# Fitting a helical minibinder to the loops of a 2Fe-2S ferredoxin domain

This site on a 2Fe-2S ferredoxin-type domain-containing protein from Burkholderiales is almost all loop, with a tryptophan and aliphatic side chains lying among arginines, glutamates and exposed backbone. A binder has to cover the greasy parts without stranding the polar groups away from water or a partner.

Target sequence: MSGGERSFSVRIAPAGWTFEAPRAMTLLEAAARAGVRLASSCRNGTCRACMCRLASGNVSYRIEWPGLLPEEKAQGFILPCVAMAASDLVIEAPQAVRNSASEAHRA

Starting 93-residue minibinder: SRFLRKHIGFVRRVFETFGYDERITRYLIRMIEEGRDREVMERMDRFINNMEEYLKDLLEETGEPEDKINLKKIRKFKREFKVIKKEFKKYLQ

Predicted starting complex, target first:
Amino acid sequence: MSGGERSFSVRIAPAGWTFEAPRAMTLLEAAARAGVRLASSCRNGTCRACMCRLASGNVSYRIEWPGLLPEEKAQGFILPCVAMAASDLVIEAPQAVRNSASEAHRA
Amino acid sequence: SRFLRKHIGFVRRVFETFGYDERITRYLIRMIEEGRDREVMERMDRFINNMEEYLKDLLEETGEPEDKINLKKIRKFKREFKVIKKEFKKYLQ
């Protein structure tokens, strides 16, 4: 428990997938490494295409002004392309896709 | 104070250029209209420097033409902001 300092557990709801998110890595990148694709477009935190809701936990941001209104931040909305985990997270991302069983058809 | 009121156009252009939602831009302009010049100047400085560093890292990782264009844009704004910072220093004297 104590001393685990560089990675947090992230669960994707409703799908139930989990992955490890190193503290210094954006959630978008950490998900991608685990085979989970989250929405993205600008990747610089401004267009809001990656926006999803944090059901539990906390994040920090790599840029000064993530493209969220203060009230949106208060309601738990996050931008995974520039957000980093600051605790274990549960993220509501119903449009997330996984790079595994859904590609069962093999040539 | 009212220093940044004459620079609202610059602030608006920076945020619009990077595709921020108009509500975010309007929030920042309201801070300027409320006379919060020091706070806005500090946050603009951090924003420009942090975005430049982020876009530089992103370009090195991806090599995408859009990232190179955005890096050039933020660097141009950084140069323009240097002039505004010099003016602000004189204003405070």
């Amino acid at each position: 428990m104590s001393g685990g300092e560089r990675s947090f557990s992230v669960r994707i709801a409703p799908a139930g997938w989990t992955f490890e998110a190193p503290r210094a890595m954006t959630l978008l990148e950490a998900a991608a490494r685990a085979g989970v694709r989250l929405a993205s477009s600008c990747r610089n935190g401004t267009c809001r295409a990656c926006m999803c809701r944090l059901a539990s936990g906390n994040v920090s941001y790599r840029i000064e002004w993530p493209g969220l209104l203060p009230e949106e931040k208060a309601q738990g909305f996050i931008l995974p392309c520039v957000a980093m985990a600051a605790s274990d997270l549960v993220i509501e991302a119903p449009q997330a896709v996984r790079n595994s069983a859904s590609e069962a058809h093999r040539a | 104070s009212r220093f940044l009121r004459k620079h609202i156009g610059f602030v608006r252009r920076v945020f619009e250029t990077f595709g921020y939602d108009e509500r975010i831009t309007r929030y920042l302009i309201r801070m300027i209209e409320e006379g919060r010049d020091r706070e806005v100047m500090e946050r603009m400085d951090r924003f420009i420097n942090n975005m430049e560093e982020y876009l530089k890292d992103l370009l090195e990782e991806t090599g995408e033409p859009e990232d190179k264009i955005n890096l050039k844009k933020i660097r141009k704004f950084k140069r323009e902001f240097k002039v505004i910072k010099k003016e602000f220093k004189k204003y405070l004297q």

Every structure and binding effect here was computed, and none was measured. Mutations always refer to the binder.

## Round 1: I24F

The I24F variant was predicted to engage the target about as strongly as the starting design. On binder helix 2, Ile24 lay against target Gly67, Leu68 and Leu69. Phenylalanine kept Gly67 but exchanged the leucines for Trp65, apparently an even trade, and Ile24 stayed.

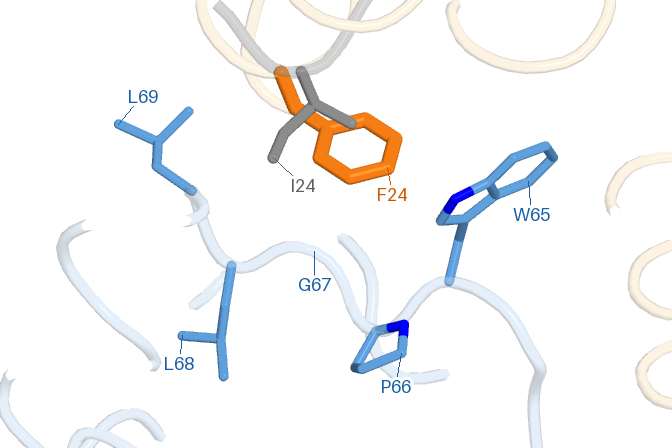
I24F beside target Trp65, Gly67, Leu68 and Leu69, with the old side chain gray, the new one orange and target residues blue. Here and below, any dashes link polar atoms that lie close in one sampled model; the text follows the consensus of the predictions, so the two can differ.

## Round 2: Y20V

Against the starting design, Y20V ranked lower for predicted binding. Tyr20, in a binder loop, rested on target Thr46, Trp65 and Gly67 and hydrogen-bonded to the Trp65 backbone. The variant could not be placed reliably, but valine lacks both the reach and the hydroxyl for that job.

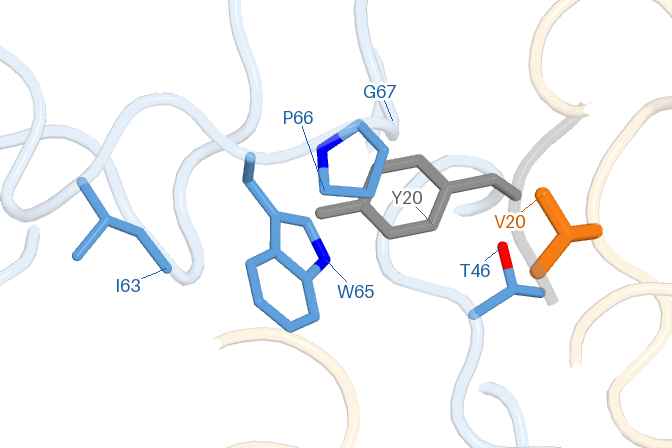
Y20V near target Thr46, Trp65 and Gly67.

## Round 3: Y20E

Predicted affinity after Y20E turned out far lower. The pose was again uncertain. Glutamate probably lost the ring's packing while adding a charge that is costly to bury, so Tyr20 remained.

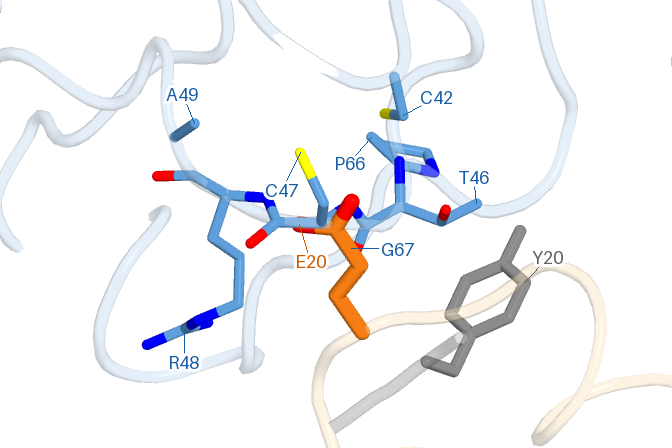
Y20E laid onto the earlier design's pose, near target Thr46, Arg48 and Gly67.

## Round 4: F18T/F47K

The computed effect of F18T/F47K on binding was strongly negative. Binder Phe18 on helix 1 had made a backbone hydrogen bond to target Thr46, while Phe47 on helix 3 covered target Glu64 and Trp65. Losing that aromatic cover is a plausible cause, but no dependable pose emerged and neither mutation was tested alone.

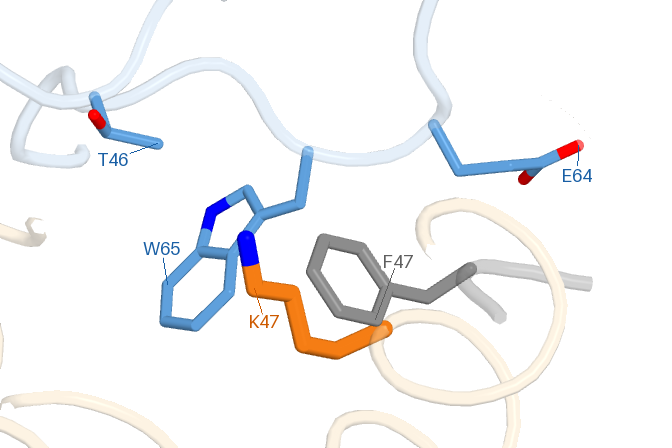
F47K beside target Glu64 and Trp65.

## Round 5: Y54I

With Y54I, the modelled association improved greatly. Tyr54 on binder helix 3 had touched target Arg43, Asn44, Arg62 and Val82, with a hydrogen bond to the Arg43 backbone. Isoleucine kept Asn44 and Arg62 and added Ile63. Binder Phe47 also reached target Ile63, and binder Asn50 reached Arg62 and Ile63, although binder Asp67 lost its salt bridge to target Arg43.

The compact hydrophobe may have let the helix settle closer to Ile63, outweighing the lost polar interactions. This became the best design so far.

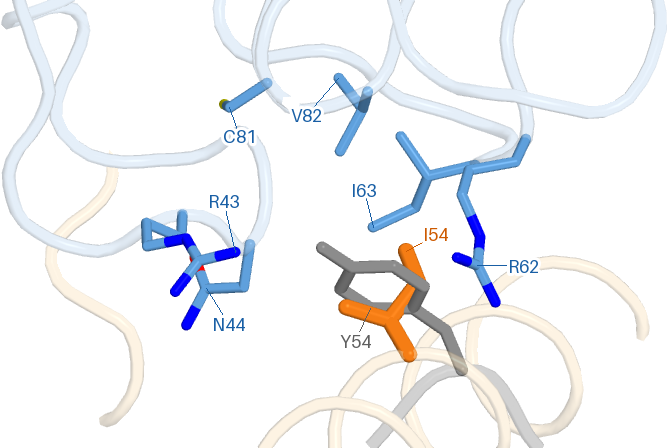
Y54I among target Arg43, Asn44, Arg62, Ile63 and Val82.

## Round 6: F18Q/R23M/I54S

The F18Q/R23M/I54S variant was predicted to engage far less strongly than the best design so far. Its placement was unreliable, leaving the new contacts unknown. Serine would offer little of Ile54's nonpolar surface, but the mutations at binder Phe18, beside target Thr46, and binder Arg23, on target Leu69, may share the blame.

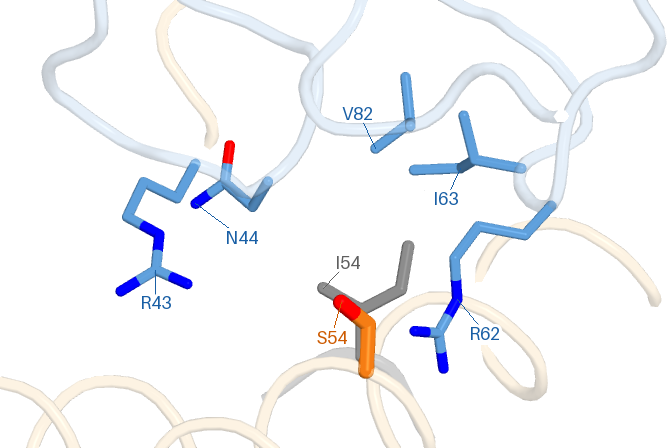
I54S laid onto the earlier design's pose, near target Asn44, Arg62 and Ile63.

## Round 7: F18M/D67Y

Benchmarked against the best design so far, F18M/D67Y ranked higher for predicted binding. Binder Met18 preserved the backbone hydrogen bond to target Thr46. On helix 4, Asp67 had been left without a steady partner, whereas Tyr67 hydrogen-bonded to the backbone of target Cys42. Binder Leu55 also gained contact with target Asn44. The new bond may have helped, though the credit belongs to the pair, and both were carried forward.

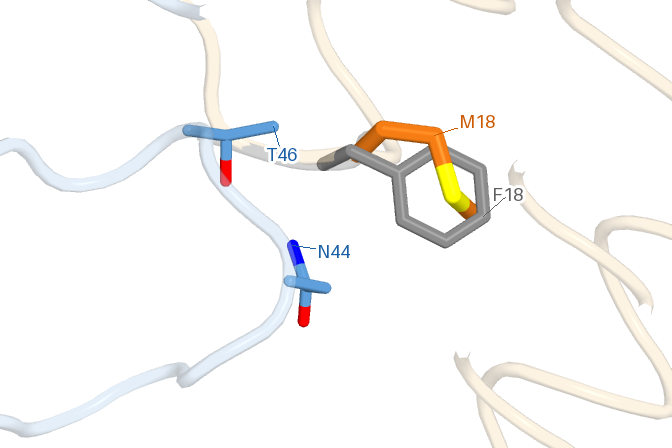
F18M beside target Asn44 and Thr46.

## Round 8: D57E/L58H/E61Y

Computed affinity following D57E/L58H/E61Y came out lower. On binder helix 3, Glu57 maintained the salt bridge to target Arg62, and His58 stayed against target Arg43 while adding a hydrogen bond to its backbone. Tyr61, however, found no lasting contact. Removing Glu61 relieved a like-charge approach to target Glu29 but sacrificed a salt bridge to target Arg43, and binder Asn50 lost its bond to the target Glu64 backbone. Those losses apparently dominated.

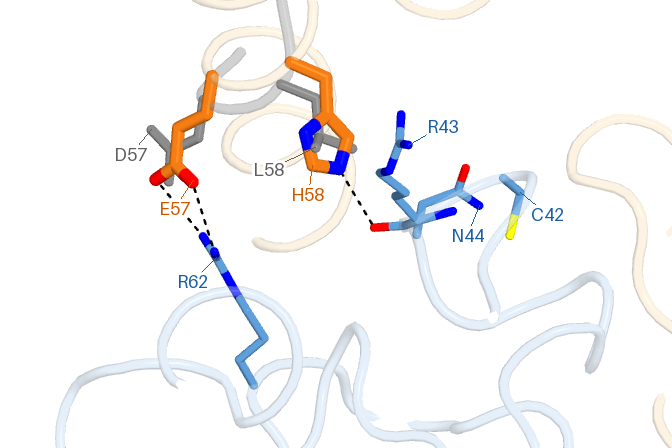
L58H and D57E near target Arg43 and Arg62.

## Round 9: Y27R/L28Y/Y67E

For Y27R/L28Y/Y67E, the computed binding outcome was sharply negative. On binder helix 2, Arg27 kept the contact with target Pro70 and added a salt bridge to Glu71, while Tyr28 added a hydrogen bond to target Trp65. Binder Glu67 only grazed target Cys42, losing the tyrosine's bond. That may have mattered, but the contacts do not explain so large a drop.

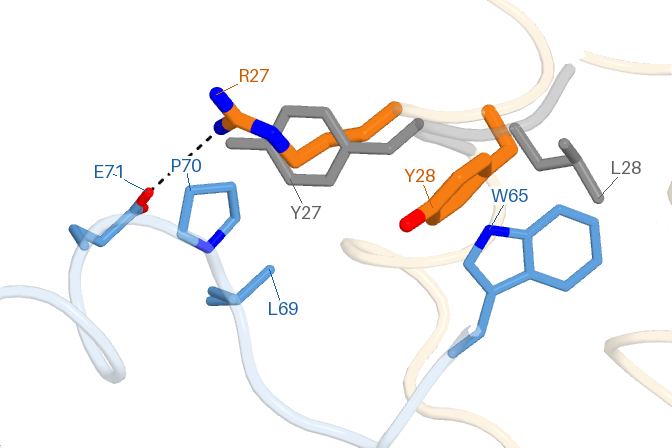
Y27R and L28Y near target Trp65, Pro70 and Glu71.

## Round 10: R46T/I54Q

With R46T/I54Q, the predicted association deteriorated badly. Binder Thr46 touched target Glu64 but could not replace arginine's salt bridge. Gln54 retained target Asn44 while letting go of Arg62 and Ile63. Binder Phe47 also left Ile63, and binder Met44 left target Trp65, suggesting that helix 3 had loosened along with the charge pairing.

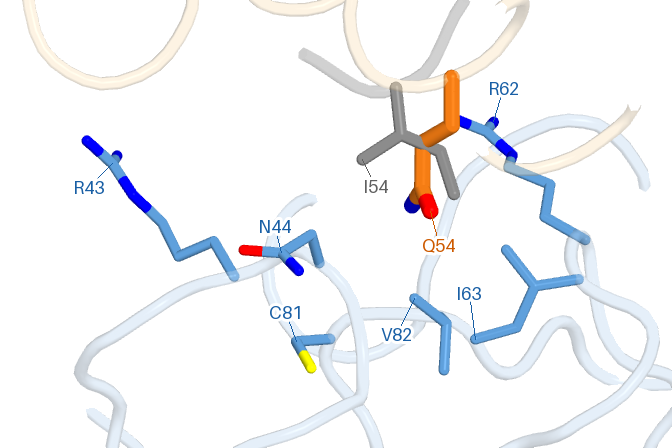
I54Q near target Asn44, Arg62 and Ile63.

## Round 11: R43Q/D57L

In the model, R43Q/D57L engaged the target far less strongly than the best design so far. Binder Gln43 still lay on target Glu64 and Trp65, even hydrogen-bonding to the latter, but the salt bridge to Glu64 was gone. Leu57 merely brushed target Arg62, formerly Asp57's charged partner. Packing on target Ile63 thinned and binder Asn50 lost its backbone bond, so these charge pairs may help seat helix 3.

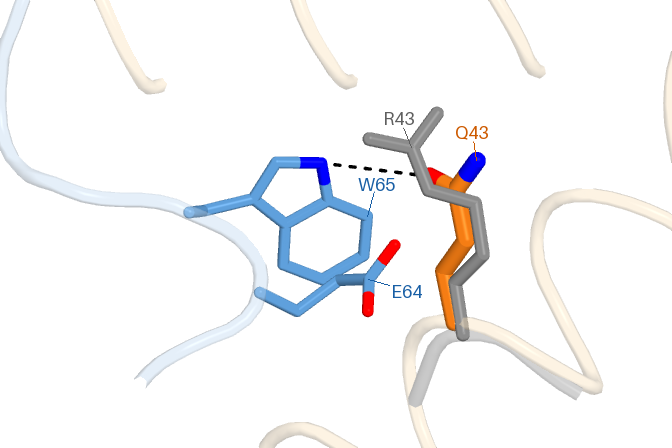
R43Q beside target Glu64 and Trp65.

## Round 12: L58I

Compared with the best design so far, L58I ranked about equally for predicted binding. Both isomers leaned on target Arg43, suggesting that this contact is insensitive to where the side chain branches. Leu58 was retained.

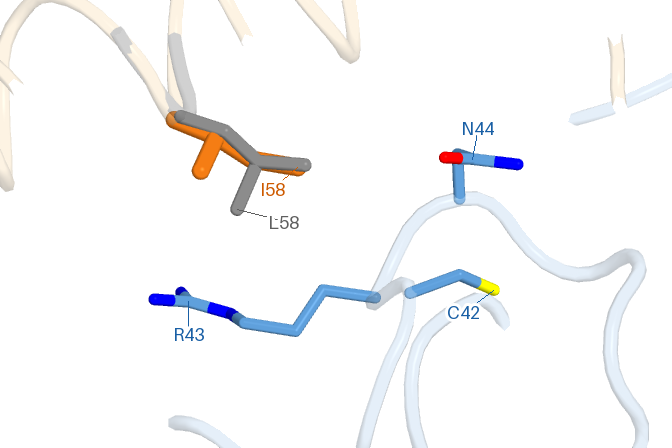
L58I beside target Cys42, Arg43 and Asn44.

## Round 13: R23W/I54E/L58R

Expected affinity after R23W/I54E/L58R was far lower. Without a trustworthy pose, any reason is tentative. Glu54 put a charge where isoleucine had met target Ile63, Arg58 risked repelling target Arg43, and Trp23 added bulk at a position facing target Leu69.

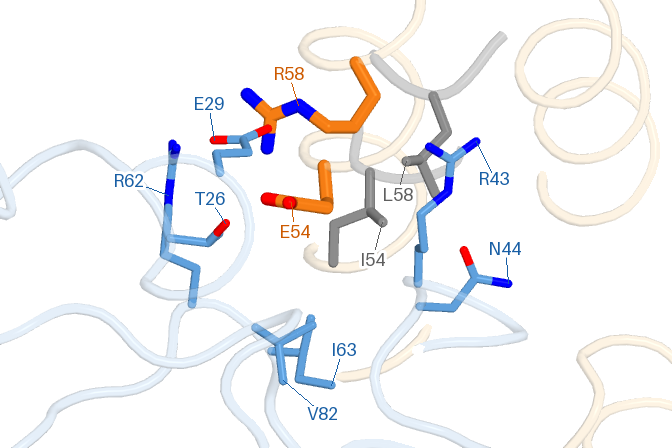
I54E and L58R near target Arg43, Asn44, Arg62 and Ile63.

## Round 14: L28V/N50E/E66R

The computed effect of L28V/N50E/E66R on binding was positive. Binder Val28 still touched target Trp65. Glu50 kept asparagine's contact with target Ile63 and its bond to the Glu64 backbone, though it lost Arg62 and brought a like charge near Glu64. On helix 4, Arg66 hydrogen-bonded to the backbone of target Ser41, where Glu66 had made no steady contact. These mixed changes single out no cause, and all three mutations were carried forward.

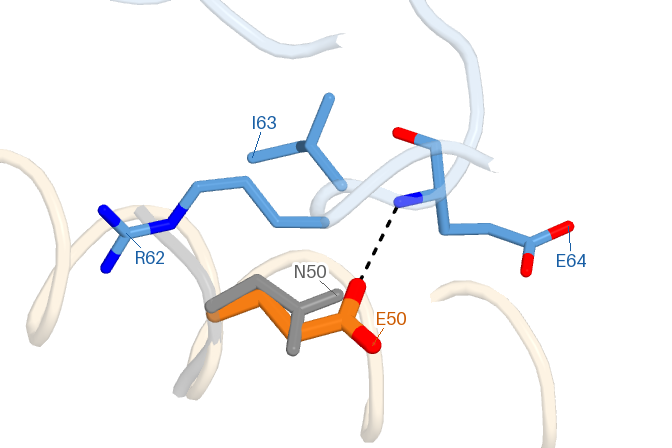
N50E beside target Arg62, Ile63 and Glu64.

## Round 15: R23M/R46F/Y67H

With R23M/R46F/Y67H, the modelled association weakened. Binder Met23 replaced a like-charge approach to target Arg48 with packing. However, Phe46 lay on target Glu64 without a salt bridge, His67 scarcely reached target Cys42, and binder Leu55 and Leu58 came away from target Asn44. Any benefit from relieving repulsion was apparently outweighed.

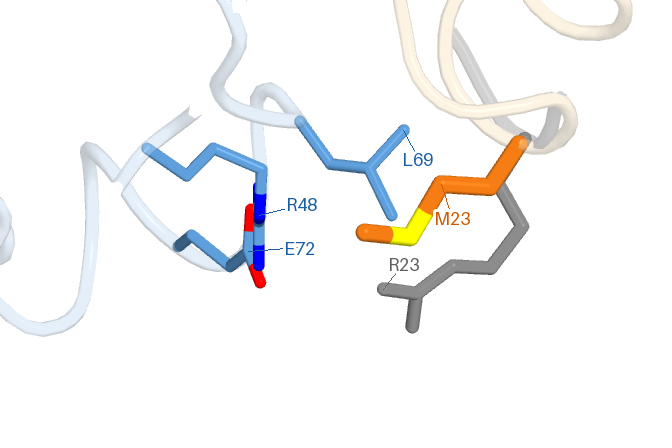
R23M near target Arg48 and Leu69.

## Round 16: F15Y/V40N

The F15Y/V40N variant was predicted to engage less strongly than the best design so far. Tyr15 on binder helix 1 met target Trp65 as phenylalanine had, while Asn40 lost valine's marginal contact with it. The contacts changed little, but both mutations added polarity near the tryptophan, which may have been costly there or within the binder's own core.

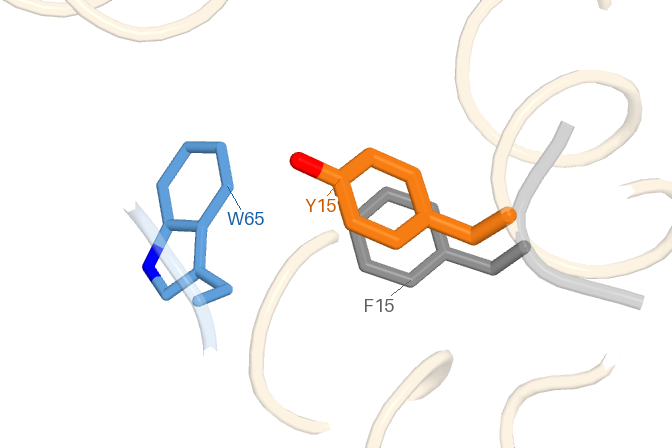
F15Y beside target Trp65.

## Round 17: R66S

Set against the best design so far, R66S ranked about the same for computed binding. Serine lost the hydrogen bond to the target Ser41 backbone at no evident cost, so that bond probably did not drive the gain in round 14. Arg66 stayed.

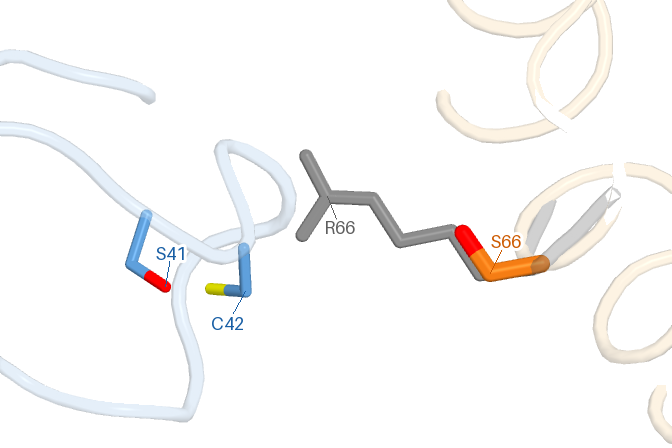
R66S near target Ser41 and Cys42.

## Round 18: M18F/I54Y

Predicted affinity following M18F/I54Y, which restored two starting residues, was lower. Binder Phe18 kept the backbone bond to target Thr46. Tyr54 retained isoleucine's partners and added target Val82 and a bond to the Cys81 backbone, yet binder Phe47 and Met51 both lost target Ile63. In keeping with round 5, the larger ring may have gained contacts at its neighbours' expense, though M18F could also have contributed.

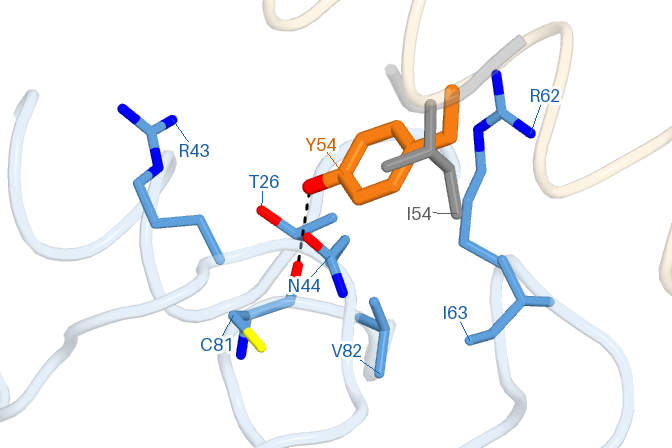
I54Y among target Asn44, Arg62, Ile63, Cys81 and Val82.

## Round 19: R23E/L58M/R66A

For R23E/L58M/R66A, the computed binding outcome was strongly negative. Binder Glu23 stayed on target Leu69 and removed the like-charge pairing with Arg48. Met58 held target Arg43 but lost Asn44, and Ala66 gave up the bond to target Ser41. Since that bond had looked dispensable, the other mutations are likelier causes, but the contacts poorly explain the size of the loss.

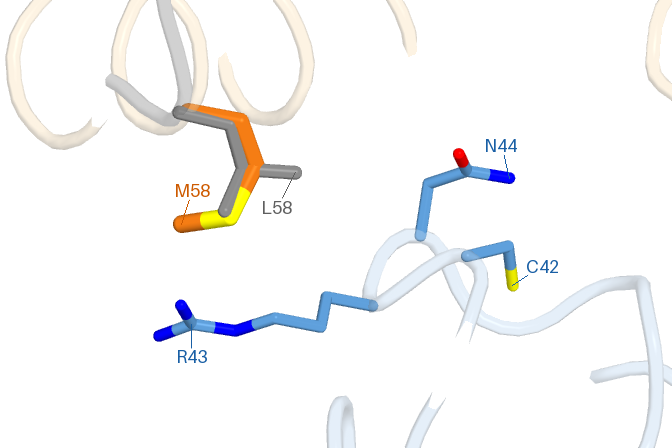
L58M beside target Cys42, Arg43 and Asn44.

## The best design and what this target wants

The best design overall came from round 14. It carried F18M/L28V/N50E/Y54I/E66R/D67Y and ranked far above the start for predicted binding, with a confidently modelled interface.

Final sequence: SRFLRKHIGFVRRVFETMGYDERITRYVIRMIEEGRDREVMERMDRFINEMEEILKDLLEETGEPRYKINLKKIRKFKREFKVIKKEFKKYLQ

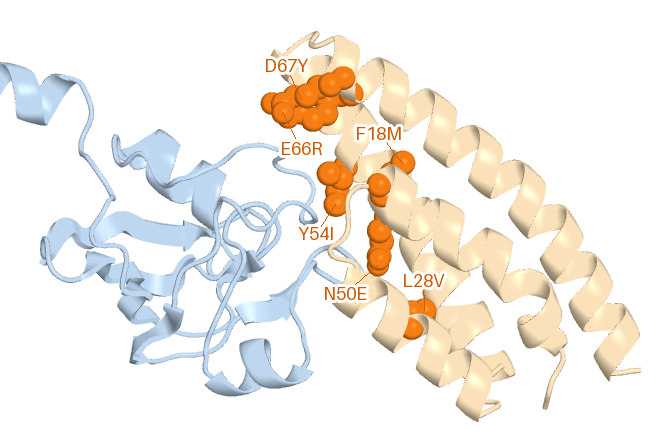
The final complex, with the target pale blue, the binder pale orange and side chains that differ from the start as orange spheres.

The predictions favor nonpolar cover over target Ile63 and Trp65, supplied here by binder Phe15, Val28, Met44, Phe47, Met51 and Ile54. Single mutations gave the clearest preferences: compact isoleucine over tyrosine at binder position 54, and tyrosine at 20, where it combined packing with a bond to the target backbone.

Around that centre, the evidence came from combined mutations. It favors binder Arg43 and Arg46 facing target Glu64, acidic residues at binder 57 and 61 facing target Arg62 and Arg43, and binder Tyr67 reaching the target Cys42 backbone. Binder positions 24, 58 and 66 each tolerated the substitution tested alone.

The predictions argue against small or charged replacements for Tyr20, polar residues at binder 47 or 54, and trading away the helix 3 salt bridges. An extra hydrogen bond or a relieved repulsion did not reliably improve predicted binding, especially when the neighbouring residues lost their packing.